Ribonuclease H from the Parcubacteria group presents a chemically mixed site. A tyrosine and two tryptophans offer aromatic surface, but lysines, glutamates and polar loops surround them, so a binder must cover the rings while accommodating their charged and hydrogen-bonding neighbours.

The target sequence: MSITIFTDGSSKGNPGPGGWGAIVAYTDKVVELGGREEHTTNNRMELSAAIYAIESLKQSEVATIYSDSTYVVKGITEWIHGWHRNNWKTAGKKPVENKDLWLRLFDAIQNKDLKWKVIPGHAGIHANERCDEIATSFADNLLPVLYDGSRAGYTTKLEVNG

The starting design, a helical minibinder of 88 residues: MSELSRRIIEEAKARYAASGGDTNAYLFKLEEELQALMEGQEPNEELDRLASEFEMVAYQALPEGGSSPEEDAEFDRLEAEMLALLAQ

In silico complex, binder last:
């Protein structure tokens, strides 16, 4: 059984108020997640969306994660193991930016079978647009209603191709 | 830092500035320039790893003010290794 996850983050400045949103779609149910941070960045909100979505999974679950953040996807699929081996230092001998969140993400992915895919942002992918709506609503200090119910009752299209 | 590495990073920084500071625009441009460098090559895992590492260092050096001496040395090392593989 494969779980489908969409994530997105937003901030009103770097730094500034921000929000994150995620959709976790199981075979028979869908759960929307989201949150606000008062003083944050886009990249931190993108990371937070992925972290919380993955932490909501049980161990040994199989999921595909769609993100419009090249930073998150390249970091987790290409850079993170090198950062771990190098004690989380850059070539410049400084801590890797957002190390706190990268460490949390690294821990969250353990014992799960995850595939990561980059999707274009603002390109008509309905689930990505819904995650953006959740993230932006939280960044605007609004209280969006988050879905938690049957997949049959969920109205946002989950197809990546349209 | 060599002329090749400087050109790649300057092109990506120009795209970054034109986008209003979009990290995705920066990374897409870096990948585009690196793929152009490797154009015509058969798939090569070591080249791909070196290119990914170059992107990482370039991203970590991104904020204004240019790269540190340590980052410049890393760019030089990565470029030399990539060029050596491309010359095979």
């Amino acid at each position: 059984m494969s779980i489908t996850i969409f994530t997105d983050g937003s901030s009103k400045g770097n730094p500034g108020p921000g929000g994150w949103g995620a959709i976790v779609a199981y075979t028979d149910k869908v759960v929307e997640l989201g949150g606000r941070e008062e003083h944050t960045t886009n990249n931190r909100m993108e990371l937070s969306a992925a972290i919380y979505a993955i932490e909501s999974l049980k161990q040994s679950e199989v999921a595909t994660i769609y993100s419009d953040s090249t930073y998150v996807v390249k970091g987790i699929t290409e850079w993170i193991h090198g950062w771990h081996r190098n004690n989380w230092k850059t070539a410049g001998k400084k801590p890797v930016e957002n190390k706190d969140l990268w460490l949390r993400l690294f821990d969250a992915i353990q014992n799960k079978d995850l595939k990561w895919k980059v999707i274009p942002g603002h390109a008509g992918i309905h689930a990505n647009e819904r995650c953006d709506e959740i993230a932006t609503s939280f960044a605007d200090n609004l209280l969006p209603v988050l879905y938690d119910g049957s997949r049959a009752g969920y109205t946002t299209k989950l197809e990546v191709n349209g | 830092m060599s002329e090749l590495s400087r050109r790649i990073i300057e092109e990506a920084k120009a795209r970054y500035a034109a986008s209003g500071g979009d990290t995705n625009a920066y990374l897409f441009k870096l990948e585009e320039e690196l793929q152009a460098l490797m154009e015509g090559q058969e798939p090569n895992e070591e080249l791909d790893r070196l290119a990914s590492e170059f992107e990482m260092v370039a991203y970590q050096a991104l904020p204004e003010g240019g790269s540190s001496p340590e980052e410049d040395a890393e760019f030089d090392r990565l470029e030399a290794e990539m060029l050596a593989l491309l010359a095979q």

All structures here, and all effects on binding, are computed rather than measured. Each variant is made from, and compared with, the best design so far, called the reference. Edited residues always belong to the binder.

What happens with arginine in place of Tyr59? Predicted affinity is far lower. From binder helix 3, the tyrosine lies against target Tyr71 and Trp79 and hydrogen-bonds to Asn43 and Glu97. The variant cannot be placed reliably, suggesting that a flexible cation is a poor substitute for a ring here.

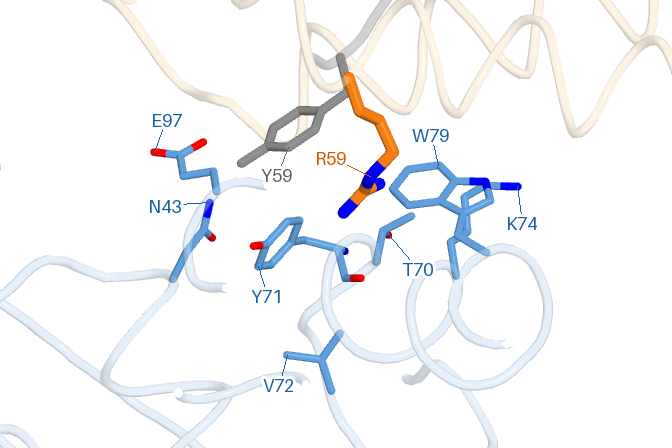
Arginine (orange) in place of Tyr59 (gray), overlaid on the reference pose, with target residues including Tyr71, Trp79 and Glu97 in blue. Here and below, any dashes link polar atoms that lie close in one sampled model; the discussion ignores those that don't recur across predictions.

How about alanine in place of Thr23, lysine in place of Glu55 and isoleucine in place of Met56? This variant comes out far behind in the prediction, with no dependable docking. Thr23 only grazes the target, but Glu55 forms a salt bridge with target Lys74, and Met56 covers target Trp79 and Trp83. Charge repulsion and poorer packing are both plausible causes.

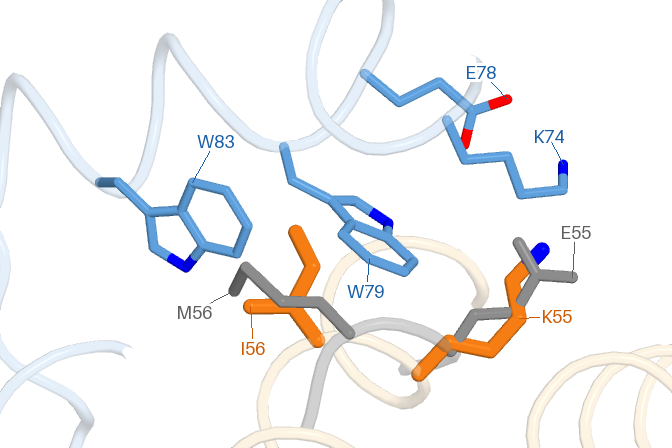
Isoleucine in place of Met56 and lysine in place of Glu55, beside target Lys74, Glu78, Trp79 and Trp83.

What follows from aspartate in place of Asn24, glutamate in place of Met56 and phenylalanine in place of Tyr59? Predicted affinity is much higher, and this becomes the reference. In helix 2, Asn24 hydrogen-bonds to the target backbone at Asp68 and Thr70; aspartate does so at Thr70 and Tyr71, where the start of a helix may welcome a negative charge. Glu56 still lies against both target tryptophans and adds a hydrogen bond to Trp83. Phe59 gives up the tyrosine's hydrogen bonds but keeps its aromatic packing. Elsewhere, binder Gln60 gains a hydrogen bond to the backbone of target Glu97. No single edit can claim the improvement.

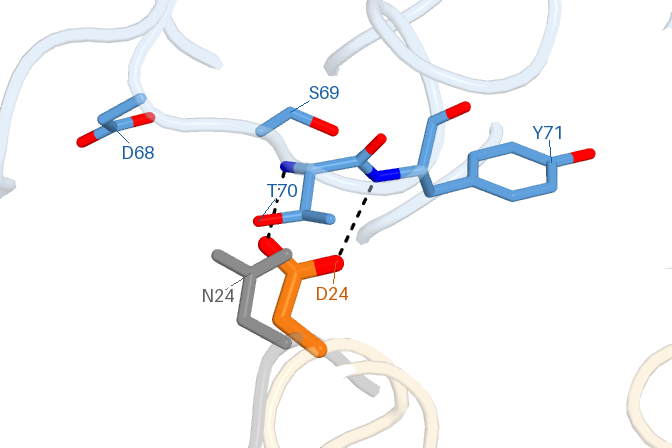
Aspartate in place of Asn24, with target Asp68, Ser69, Thr70 and Tyr71.

What do methionine in place of Glu55, aspartate in place of Glu64 and alanine in place of Glu70 do? Together they are predicted to boost binding, and all are carried forward. Met55 trades the salt bridge with target Lys74 for packing against it, and removes a negative charge near target Glu78. Asp64 preserves a salt bridge to target Lys94, while Ala70, in helix 4, largely withdraws from target Lys93. Reduced repulsion may contribute, though the edits are not separated.

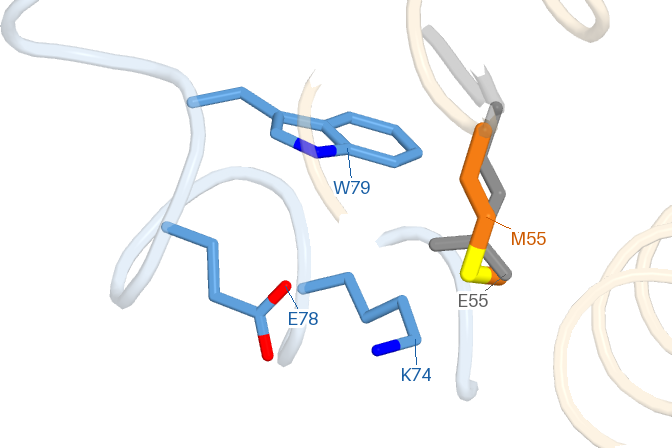
Methionine in place of Glu55, near target Lys74, Glu78 and Trp79.

How does aspartate in place of Glu56 fare? It is expected to hurt badly. Glutamate spans target Trp79 and Trp83 and hydrogen-bonds to the latter, whereas the variant finds no convincing bound position. The charge is unchanged, so the likely problem is a reach shorter by one methylene.

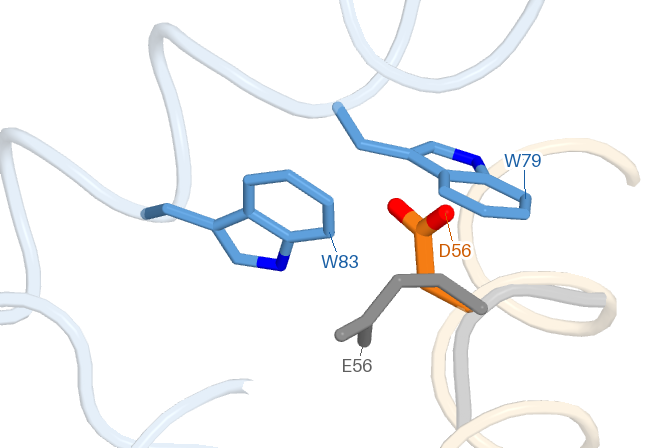
Aspartate in place of Glu56, overlaid on the reference pose beside target Trp79 and Trp83.

And valine in place of Gln60? Predicted affinity is sharply lower, and the complex becomes uncertain. Glutamine rests on target Thr90 and hydrogen-bonds to the Glu97 backbone. Valine's short, nonpolar side chain cannot supply that bond, which probably matters.

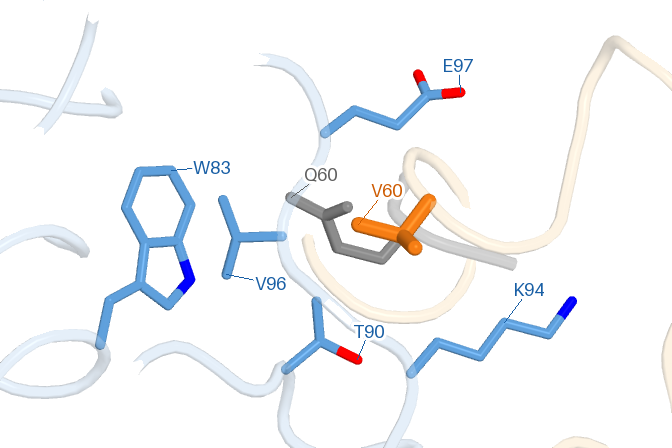
Valine in place of Gln60, with target Thr90, Val96 and Glu97.

What results from alanine in place of Met55 and lysine in place of both Glu56 and Phe59? The set is predicted to diminish binding greatly, leaving no trustworthy pose. The old side chains cover target Lys74, Tyr71, Trp79 and Trp83, so lost packing and added positive charge could each be responsible.

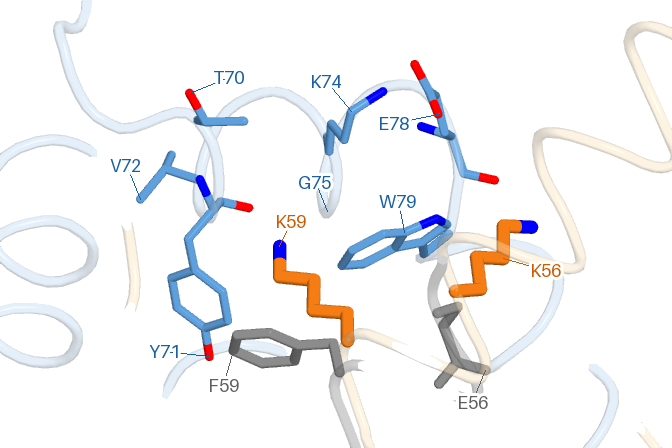
Lysine in place of Phe59 and Glu56, overlaid on the reference pose near target Tyr71, Lys74 and Trp79.

What about asparagine in place of Asp24, tyrosine in place of Glu56 and proline in place of Gln60? The prediction puts this variant far behind and cannot settle its placement. All three old side chains hydrogen-bond to the target. Proline may also distort helix 3, though its share is unknown.

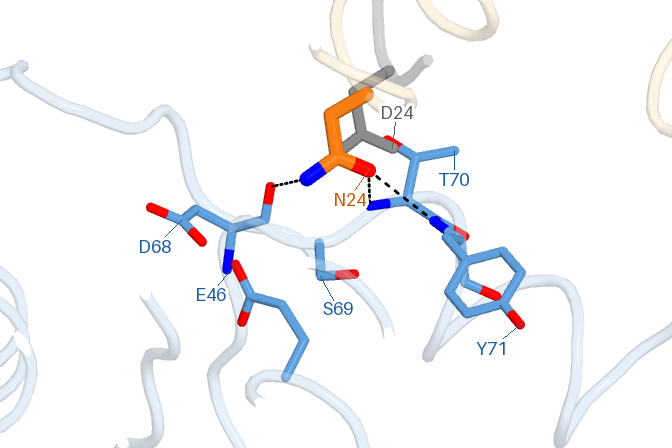
Asparagine in place of Asp24, beside target Asp68, Ser69, Thr70 and Tyr71.

What does methionine in place of Pro63 do? It is expected to help, and it joins the reference. Proline only brushes target Glu97; methionine settles against it, as binder Phe59 now does too. The longer side chain probably covers the glutamate's hydrocarbon stem, and removing proline may steady the helix.

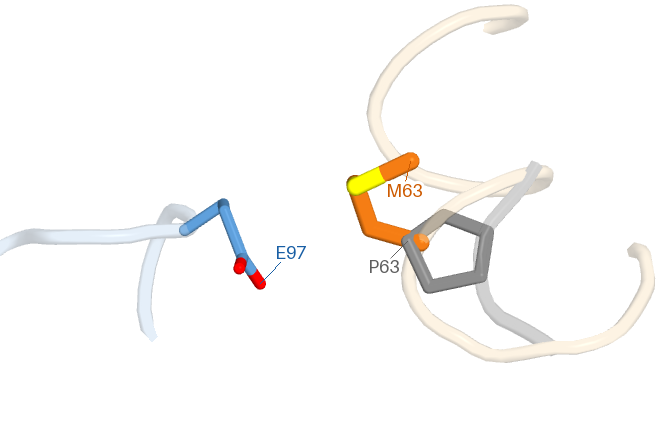
Methionine in place of Pro63, next to target Glu97.

How do asparagine in place of Asp24, lysine in place of Glu56 and glutamate in place of Gln60 perform? Predicted affinity is lower. Asn24 keeps the hydrogen bonds to the target backbone, but Lys56 retains only target Trp79 and loses Trp83. Glu60 hydrogen-bonds to target Trp83 and the Ala91 backbone instead of Glu97, which also loses contact with binder Phe59. The new bonds apparently do not repay these losses.

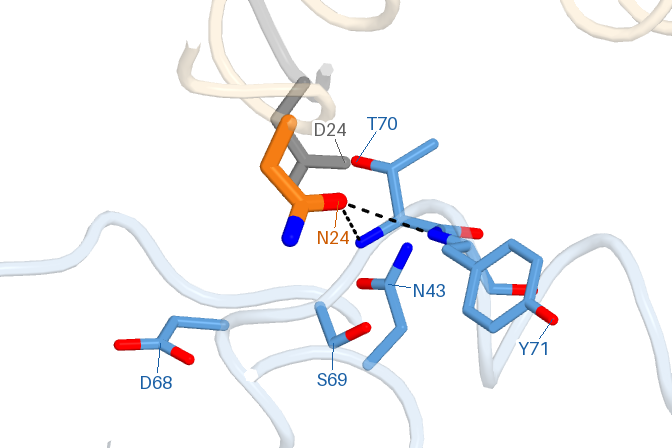
Asparagine in place of Asp24, with target Asn43, Ser69, Thr70 and Tyr71.

What comes of glycine in place of Thr23 and tyrosine in place of both Asp24 and Met63? Predicted affinity is much lower, with no reliable complex. In the reference, these positions hydrogen-bond to target Asn43, hold the Thr70 and Tyr71 backbone, and cover Glu97, respectively. Glycine lacks threonine's hydroxyl, and the rings may be too bulky.

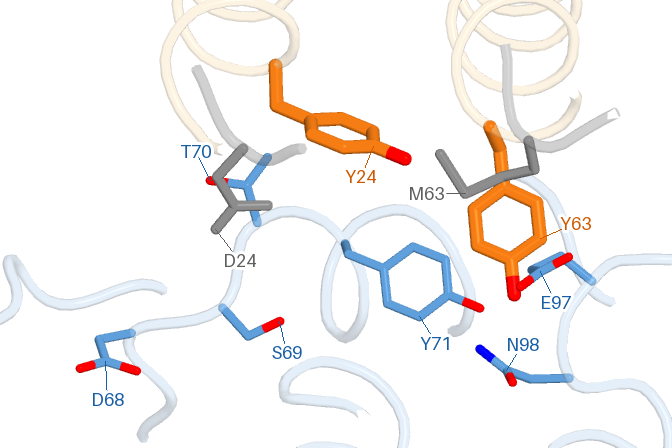
Tyrosine in place of Asp24 and Met63, overlaid on the reference pose near target Thr70, Tyr71 and Glu97.

What about valine in place of Leu27, glutamate in place of Gln60 and phenylalanine in place of Ala70? They are expected to hurt severely. Leu27 reaches target Thr70, Tyr71 and Trp79, whereas valine meets Thr70 and Lys74 and misses both rings. Glu60 loses the backbone hydrogen bond and brings like charge near target Glu97. Phe70 gains contact with target Lys93, seemingly too little compensation.

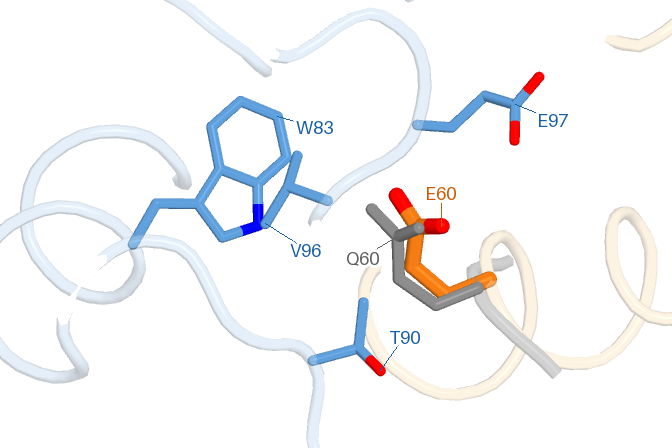
Glutamate in place of Gln60, among target Trp83, Thr90, Val96 and Glu97.

With Met63 present, how does valine in place of Gln60 fare? It again comes out far behind in the prediction. This time the model shows valine keeping target Thr90 but losing Val96 and the bond to the Glu97 backbone, which supports a need for both length and a polar tip.

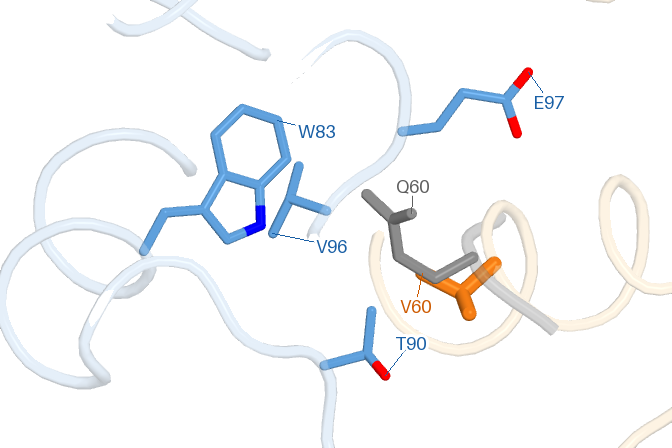
Valine in place of Gln60, among target Trp83, Thr90, Val96 and Glu97.

What is the effect of serine in place of Asp24, asparagine in place of Ser52 and lysine in place of Ala70? They are predicted to diminish binding steeply, and no clear docking emerges. Ser52 hydrogen-bonds to target Glu78 and Trp79, where asparagine might not fit. Ser24 may also hold the target backbone less well than aspartate, while Ala70 has little contact to lose.

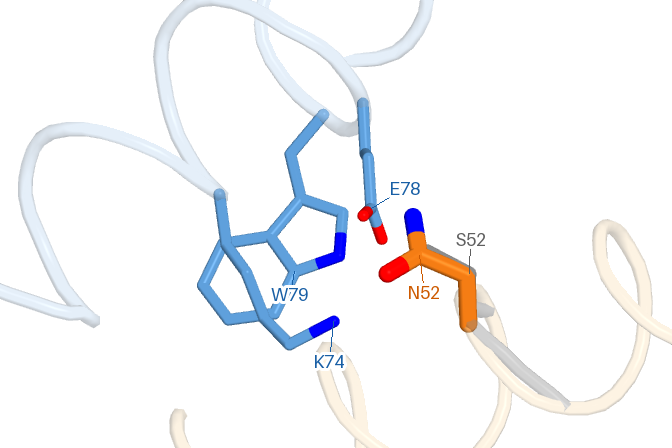
Asparagine in place of Ser52, overlaid on the reference pose beside target Lys74, Glu78 and Trp79.

What happens with glutamate in place of each of Phe28, Met55 and Ala70? Predicted affinity is essentially unchanged, so the reference stays. Glu28 hydrogen-bonds to target Thr70, where phenylalanine has no lasting contact. Glu55 restores both the salt bridge to target Lys74 and the like charge near Glu78, and binder position 70 remains peripheral. The effects may cancel, or each may be small.

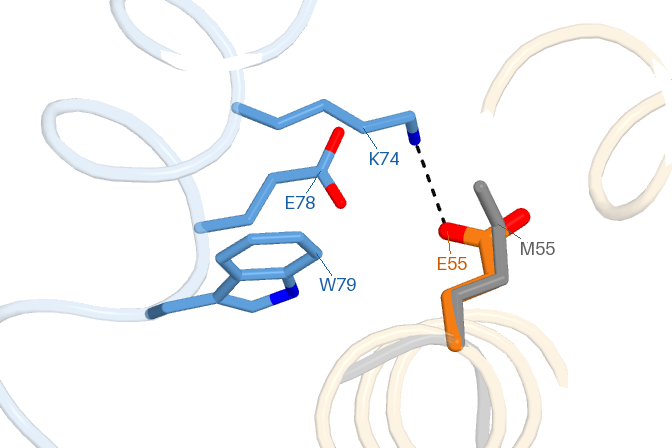
Glutamate in place of Met55, near target Lys74, Glu78 and Trp79.

How does tryptophan in place of Phe59 compare? It is expected to hurt greatly. Phenylalanine sits against target Tyr71 and Glu97, but the variant has no credible placement. The double ring is probably too large for this space.

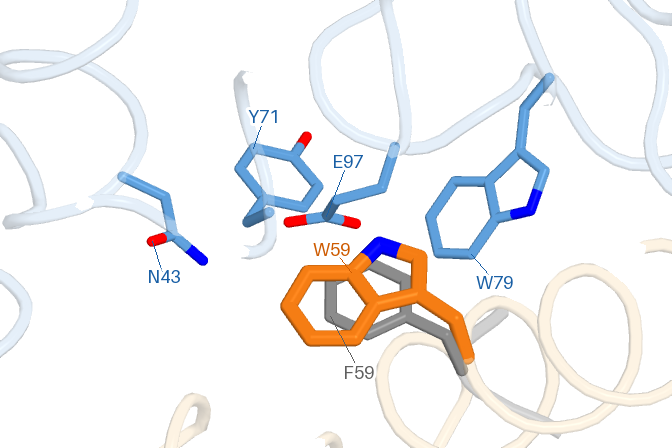
Tryptophan in place of Phe59, overlaid on the reference pose with target Asn43, Tyr71, Trp79 and Glu97.

And serine in place of Thr23, tyrosine in place of Phe59 and glutamate in place of Gln60? Predicted affinity is far lower. Ser23 keeps the hydrogen bond to target Asn43, and Tyr59 adds another while leaving target Glu97. Glu60 keeps its backbone bond but loses target Val96 and sets its charge near Glu97. Repulsion is a possible cause, but these modest contact changes do not fully explain so large a drop.

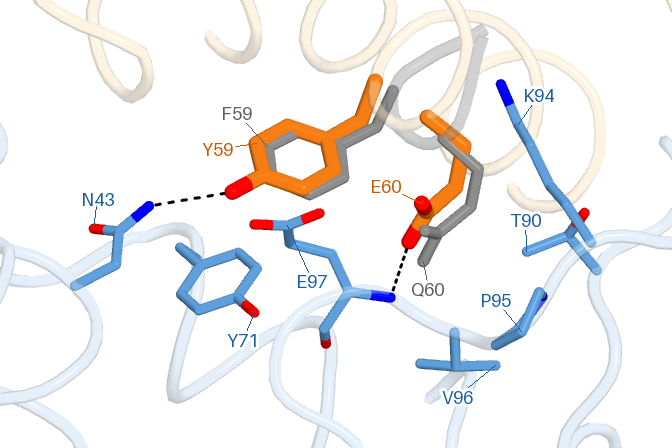
Glutamate in place of Gln60 and tyrosine in place of Phe59, with target Asn43, Tyr71, Thr90, Val96 and Glu97.

The best design overall carries Asp24, Met55, Glu56, Phe59, Met63, Asp64 and Ala70. Its predicted affinity is far higher than the starting design's, and its interface is modelled with confidence.

Its sequence: MSELSRRIIEEAKARYAASGGDTDAYLFKLEEELQALMEGQEPNEELDRLASEFMEVAFQALMDGGSSPAEDAEFDRLEAEMLALLAQ

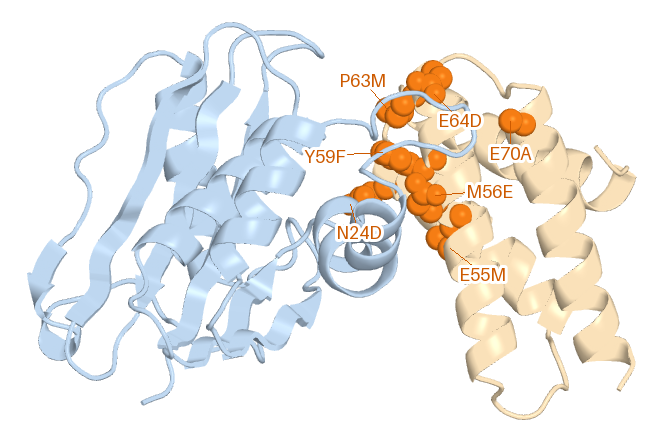
The final complex, with the target pale blue, the binder pale orange and side chains that differ from the start as orange spheres.

The predictions favor an interface carried by binder helices 2 and 3. Single edits give the clearest guidance: glutamate at 56, long enough to reach target Trp79 and Trp83; a single aromatic ring at 59 against target Tyr71; a long, neutral amide at 60 for the backbone of target Glu97; and methionine rather than proline at 63.

Contacts and grouped edits suggest, less firmly, a hydroxyl at 23 for target Asn43, aspartate at 24 for the target backbone at Thr70 and Tyr71, leucine at 27 over the rings, and a small serine at 52. Position 55 appears to accept methionine or glutamate beside target Lys74. The predictions disfavor aspartate at 56, arginine or tryptophan at 59 and valine at 60, as well as every tested combination with lysine at 55, 56 or 59, or glutamate at 60.